# Fitting a helical minibinder to a bacterial glyoxalase

This site on a glyoxalase from the Terrabacteria group posed a mixed chemical problem. Much of it was loop, with backbone groups, prolines and aromatic rings lying among charges of both signs. A binder had to cover the nonpolar parts without leaving the polar ones unsatisfied.

Target sequence: MHRPRIQHVSIPRPPGPASADQARAFFTGVLGLPEKPVPASIASLDLVWFDVGDGTELHLFSEEPRDDSSGRHLCLEVDELDAVRARLVEAGYAPWDTTPIHNRPRFFCRDPFGNTIEYTTILGSYV

The starting design was an arginine-rich minibinder of 65 residues, with no reliably defined position on the target.

Starting sequence: QPLTPEEEFRRALRRLLRNVKLSPAQRRRLRRFVQNQLRYLRRYPGASASFAIRQLRRVVKQFRK

All structures and binding outcomes here were computed, not measured. Each round changed the current lead, initially the starting design, and was compared with it.

## Round 1: N36S

With N36S, the complex was predicted to form less readily. The change shortened a polar side chain in the binder's second helix. Neither version had a dependable placement, so contacts could not explain the drop.

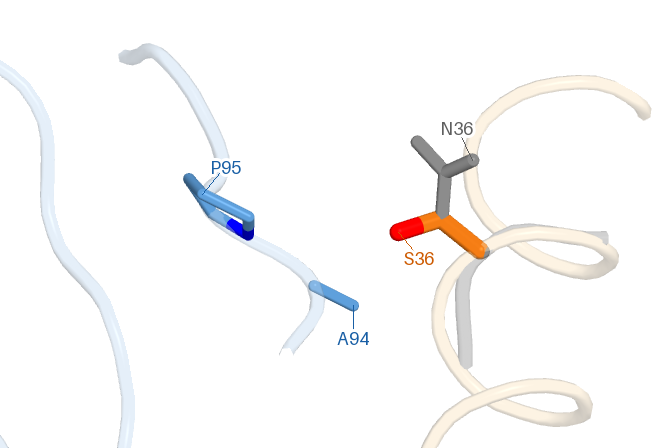
N36S near target A94 and P95, with the old binder laid onto the new pose, the old side chain gray, the new one orange and target residues blue. These views use one predicted model apiece and draw its polar contacts as dashes; the description keeps to bonds found in a majority of the models.

## Round 2: R29V

R29V was tried, and modelled binding held about steady. Valine at this second-helix position lay against target V89, a reasonable nonpolar pairing, whereas the arginine had no settled placement for comparison. The starting design was kept.

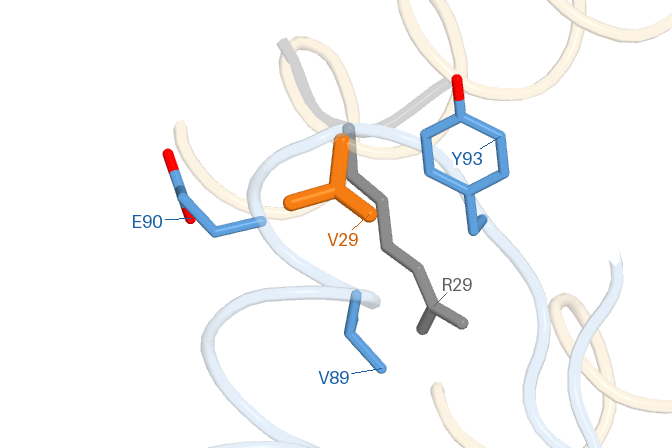
R29V with target V89, E90 and Y93.

## Round 3: Y40T/F51V

Placed in the current lead, Y40T/F51V shifted predicted binding unfavorably. Aromatic rings in the second and third helices gave way to small, branched side chains. With no trustworthy arrangement before or after, neither a contact nor a single change could be blamed.

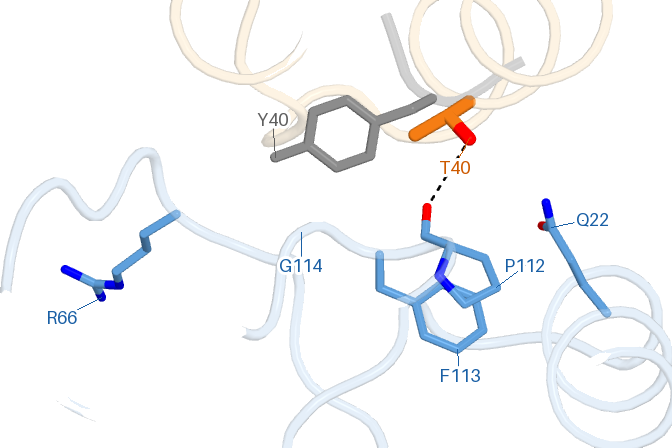
Y40T with target Q22, R66, P112, F113 and G114.

## Round 4: Y44R

For predicted binding, Y44R was beneficial, and the variant became the current lead. In the previously unplaced binder's loop between the second and third helices, arginine now lay along target P65, R66 and D67 and hydrogen-bonded to the R66 backbone. Its reach and positive charge plausibly suited a stretch offering both backbone oxygen and an aspartate.

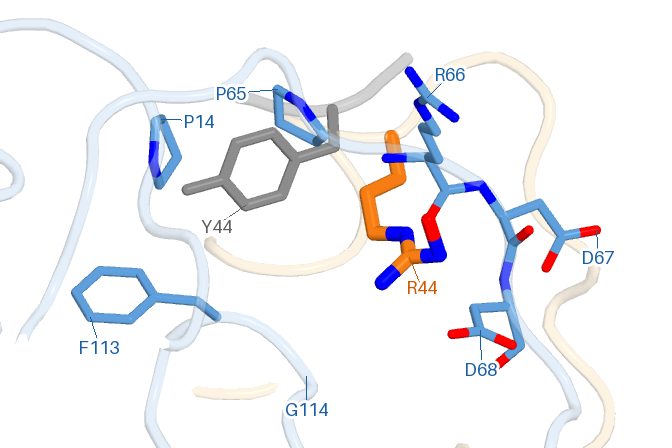
Y44R with target P14, P65, R66, D67, F113 and G114.

## Round 5: V59F

The complex was expected to form less readily after V59F, which was set aside. Valine in the third helix had only grazed target A94, and phenylalanine rested against it. However, binder A47, F51 and Q55 lost their packing against target D67, W96 and A94, respectively, while binder R54 approached the like-charged target R110. The local gain seemed to be outweighed by disruption elsewhere.

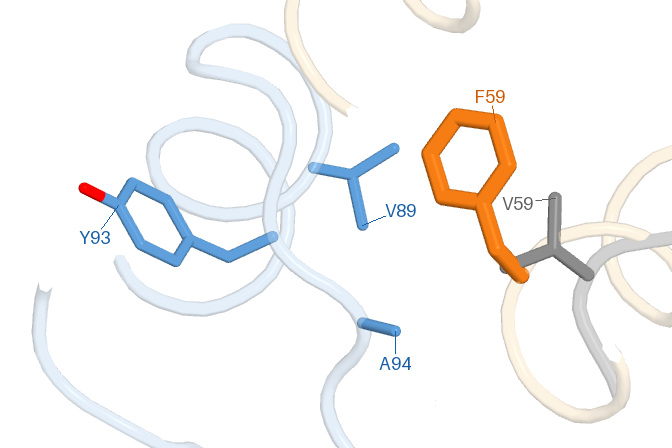
V59F with target V89, Y93 and A94.

## Round 6: S48Q

Trying S48Q sent modelled binding sharply down. The loop serine had just brushed target D67, and with glutamine the binder lost its defined placement. So light a contact did not explain the loss, although the loop's shape may have depended on a small residue.

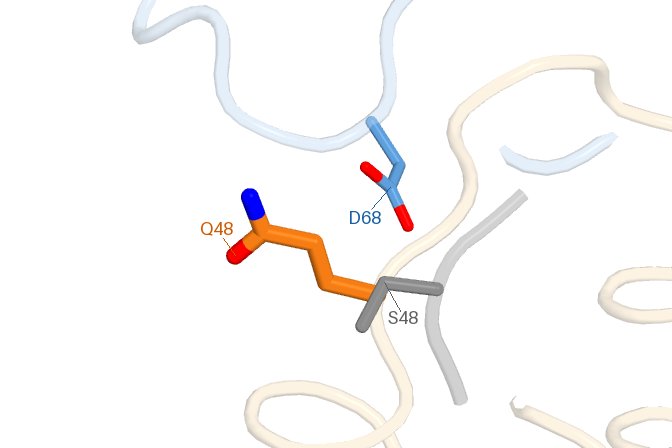
S48Q near target D68.

## Round 7: Y40S/G46P

Introduced into the current lead, Y40S/G46P shifted computed binding strongly for the worse. Binder Y40 had covered target F113 and G114, while G46 in the loop had no steady partner. The variant could not be placed reliably. Losing the ring or stiffening the loop with proline could each have been responsible.

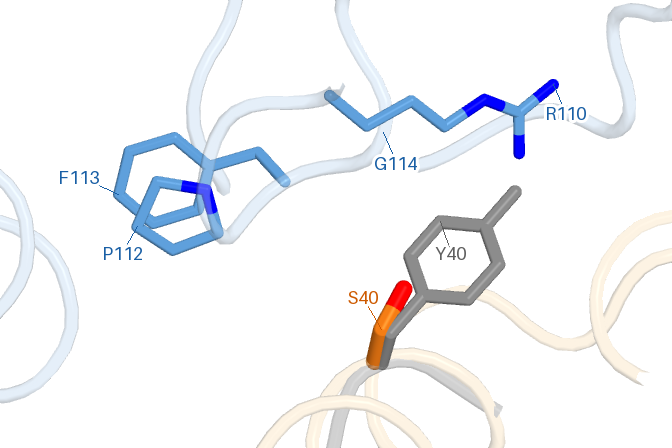
Y40S with target R110, P112, F113 and G114, the variant laid onto the earlier design's pose.

## Round 8: Q55N

Q55N was very harmful to predicted binding. The third-helix glutamine had rested on target A94 and hydrogen-bonded to its backbone, whereas the asparagine variant had no clear position. The amide was retained, so its shorter reach may have been the problem.

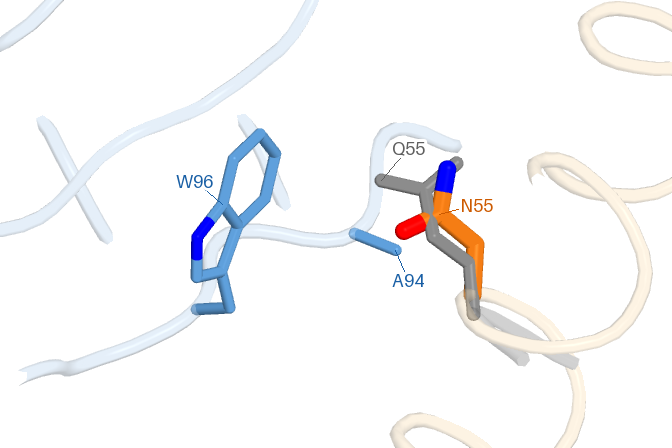
Q55N with target A94 and W96.

## Round 9: R43M/V59F

With R43M/V59F, the complex was predicted to form more readily, and both changes entered the current lead. At the end of the second helix, arginine had touched target P14 and hydrogen-bonded to Q22. Methionine gave up that bond but nestled against P14, Q22 and F113, a largely nonpolar setting for its flexible chain.

Binder F59 again sat more fully on target A94 than valine had. Binder R28 gained a salt bridge to target E90, while F33, A47 and F51 lost packing against target A94, D67 and W96, respectively. Since V59F alone had lowered predicted binding in this same lead, methionine appeared to make the difference, though it was never tested alone.

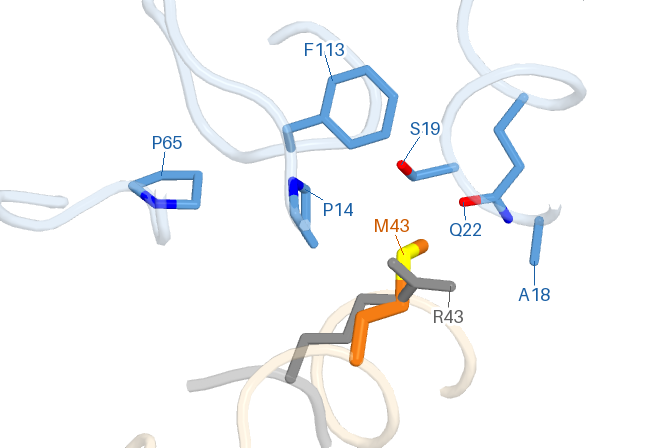
R43M with target P14, A18, S19, Q22, P65 and F113.

## Round 10: N36R

When N36R was tried, modelled binding fell steeply. Asparagine had hydrogen-bonded to the backbone of target A91 and G92 and leaned on Y93, but arginine left the binder without a settled position. Given the earlier result with serine, a compact amide probably matched this backbone better than either a shorter or a longer side chain.

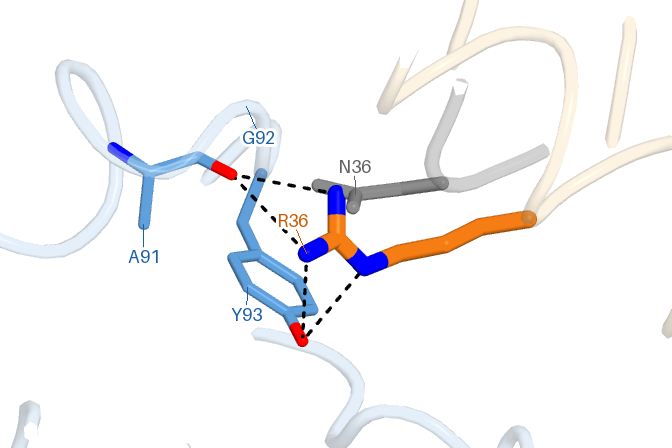
N36R with target A91, G92 and Y93.

## Round 11: R58K

In the current lead, R58K caused a large unfavorable shift in predicted binding. The third-helix arginine had lain against target W96, despite the nearby positive charge of R110. The lysine variant had no dependable placement. Charge was conserved, suggesting that arginine's flat guanidinium group suited the tryptophan ring better.

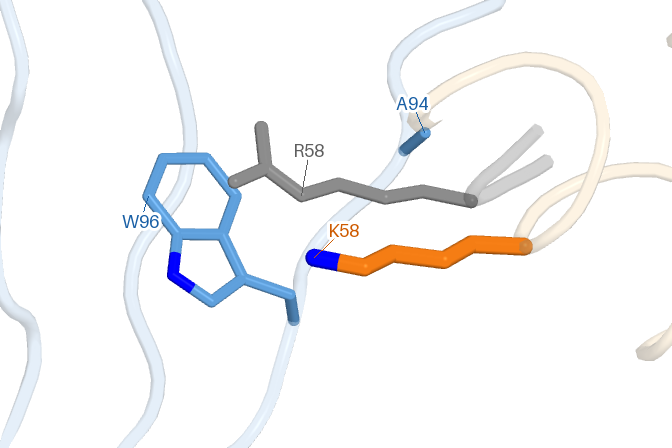
R58K with target A94 and W96.

## Round 12: R32Q/F51Y

For computed binding, R32Q/F51Y was harmful. Binder R32, in the second helix, had formed a salt bridge and a backbone hydrogen bond with target E90 and touched A91. Glutamine offered only packing against A91 and G92. At binder position 51, tyrosine kept phenylalanine's contact with target R110 but lost G114. The missing E90 interactions were a plausible cause, but the changes were not separated.

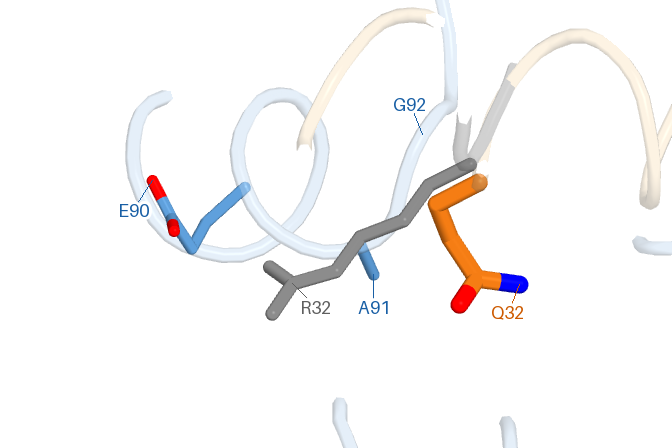
R32Q with target E90, A91 and G92.

## Round 13: Q62N

After Q62N, the complex was expected to form more readily, and the change was carried forward. Near the end of the third helix, glutamine had skimmed target V89 and A94, and asparagine skimmed A94 and P95. Binder R29 also gained packing against target V89. These modest differences did not clearly explain the improvement.

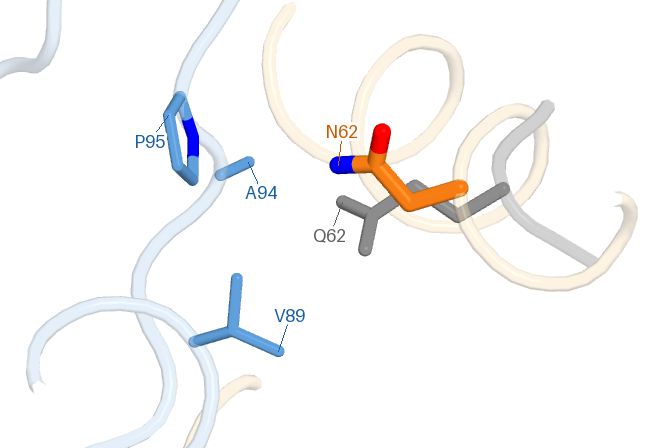
Q62N with target V89, A94 and P95.

## Round 14: R29A

R29A was tried, and modelled binding rose, making this the current lead. Arginine had lain against target V89 and E90 and formed a salt bridge with E90, whereas alanine simply touched E90. Binder R28 and R32 also lost their salt bridges to that glutamate.

In exchange, binder F59 spread onto target G92 and Y93, and M43 settled on target F113 while leaving S19. Removing bulk may have let the helices seat better, which apparently mattered more than the exposed ion pairs.

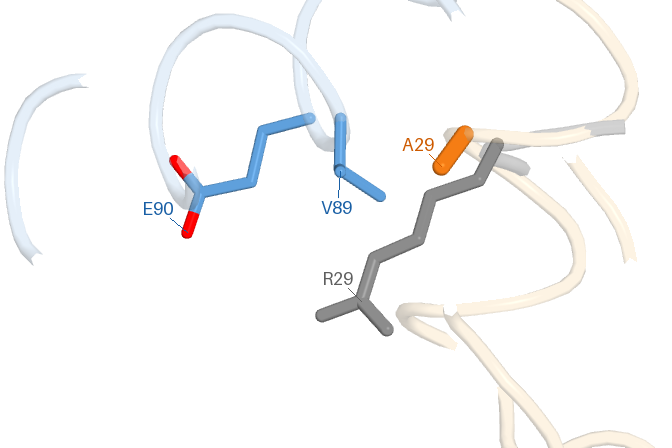
R29A with target V89 and E90.

## Round 15: Y40T/F59Y

Placed in the current lead, Y40T/F59Y moved predicted binding far in the unfavorable direction. Binder Y40 had rested on target F113, and F59 on target G92, Y93 and A94. The variant lacked a reliable position. Both aromatic contacts had been altered together, so the cost could not be divided.

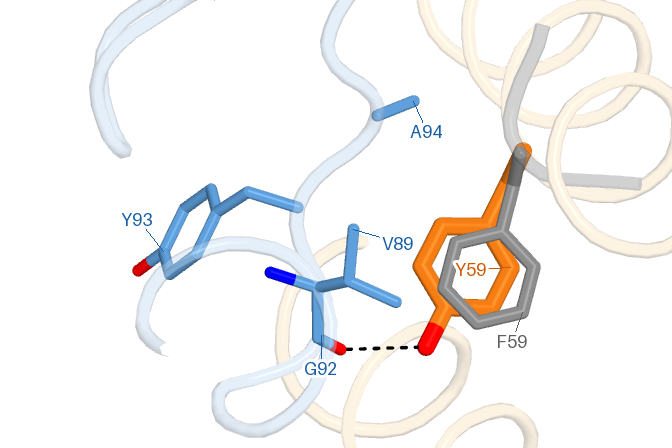
F59Y with target V89, G92, Y93 and A94.

## Round 16: F59Q

For predicted binding, F59Q was severely harmful. Phenylalanine's coverage of target G92 through A94 gave way to a binder with no defined placement. This single change suggested that a flexible polar chain could not replace the broad, nonpolar ring.

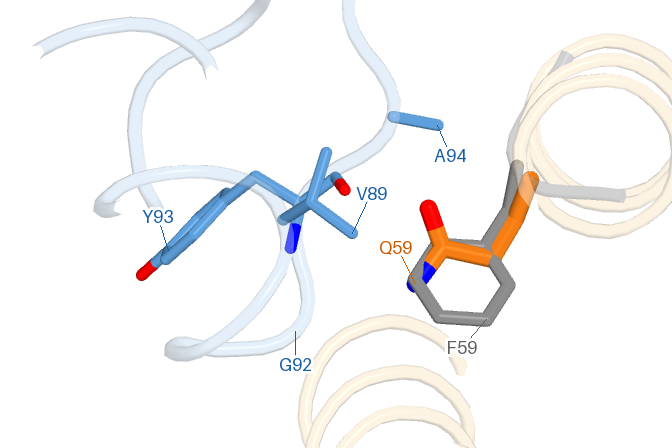
F59Q with target V89, G92, Y93 and A94.

## Round 17: F33L/F59Y

With F33L/F59Y, the complex was predicted to form much less readily. Leucine in the second helix kept phenylalanine's contact with target G92. Binder Y59 still covered target G92 through A94 and added packing and a backbone hydrogen bond with V89.

Binder R32 gained packing against target E90, but A29 lost it, and N62 lost its hydrogen bond to target R85 and its contact with V89. The added hydroxyl may have displaced neighbors, although leucine's share remained unknown.

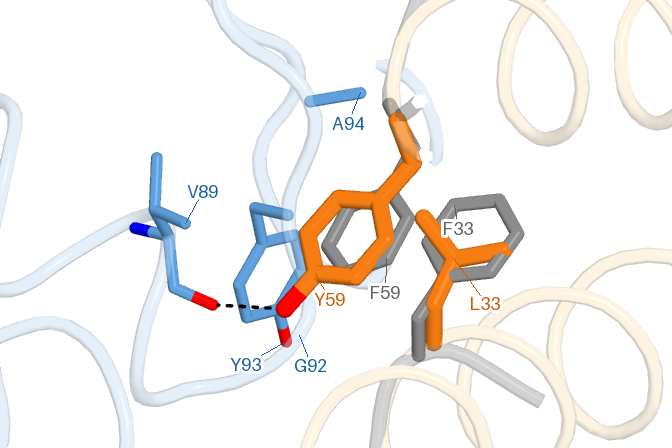
F33L and F59Y with target V89, G92, Y93 and A94.

## Round 18: A29L

Trying A29L lowered modelled binding greatly. Leucine kept alanine's contact with target E90 and added V89, but binder F59 lost target Y93, and N62 lost target R85 and V89. Extra bulk probably interfered with seating of the third helix. That fitted alanine's advantage over arginine, and valine's lack of benefit in the starting design.

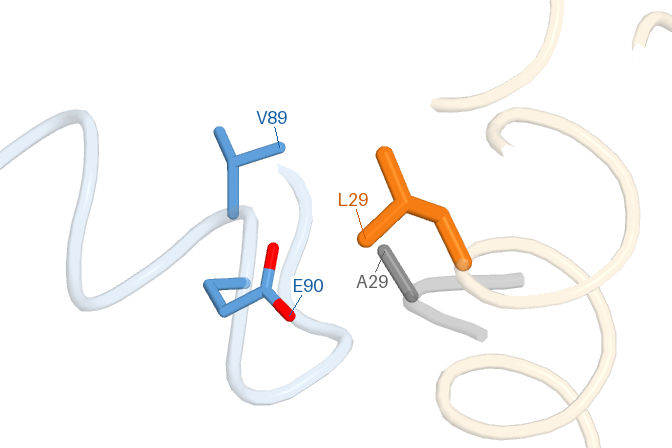
A29L with target V89 and E90.

## What the predictions favored

The best design came from round 14 and carried R29A/R43M/Y44R/V59F/Q62N. Its predicted binding was far better than the start's, with a confidently modelled interface.

Final sequence: QPLTPEEEFRRALRRLLRNVKLSPAQRRALRRFVQNQLRYLRMRPGASASFAIRQLRRFVKNFRK

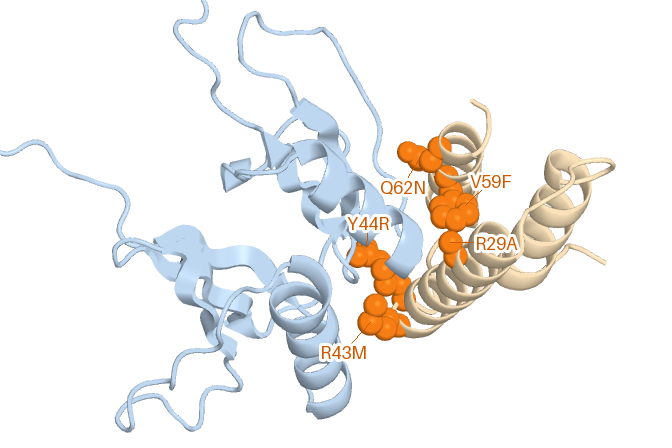
The final complex, with the target pale blue, the binder pale orange and side chains that differ from the start as orange spheres.

Along target E90 through P95, the predictions favored a close fit to the backbone. Binder R32 bonded to the E90 backbone, N36 to that of A91 and G92, and N62 to that of P95 as well as to R85. Binder F33 and F59 supplied nonpolar cover, although F59 entered only alongside M43. Position 29 did best with a small side chain.

Elsewhere, the favored design set binder Y40 and M43 against target F113, with M43 also on P14. Binder R44 formed a salt bridge with target D67, F51 lay against target R110, and R58 rested on target W96.

The predictions argued against bulk at binder position 29, replacing N36, enlarging S48, shortening Q55, lysine at 58 and glutamine at 59. Removing the ring at 40 and placing tyrosine at 59 also fared poorly, though only in combinations. An added local contact was generally not favored when it loosened the fit elsewhere.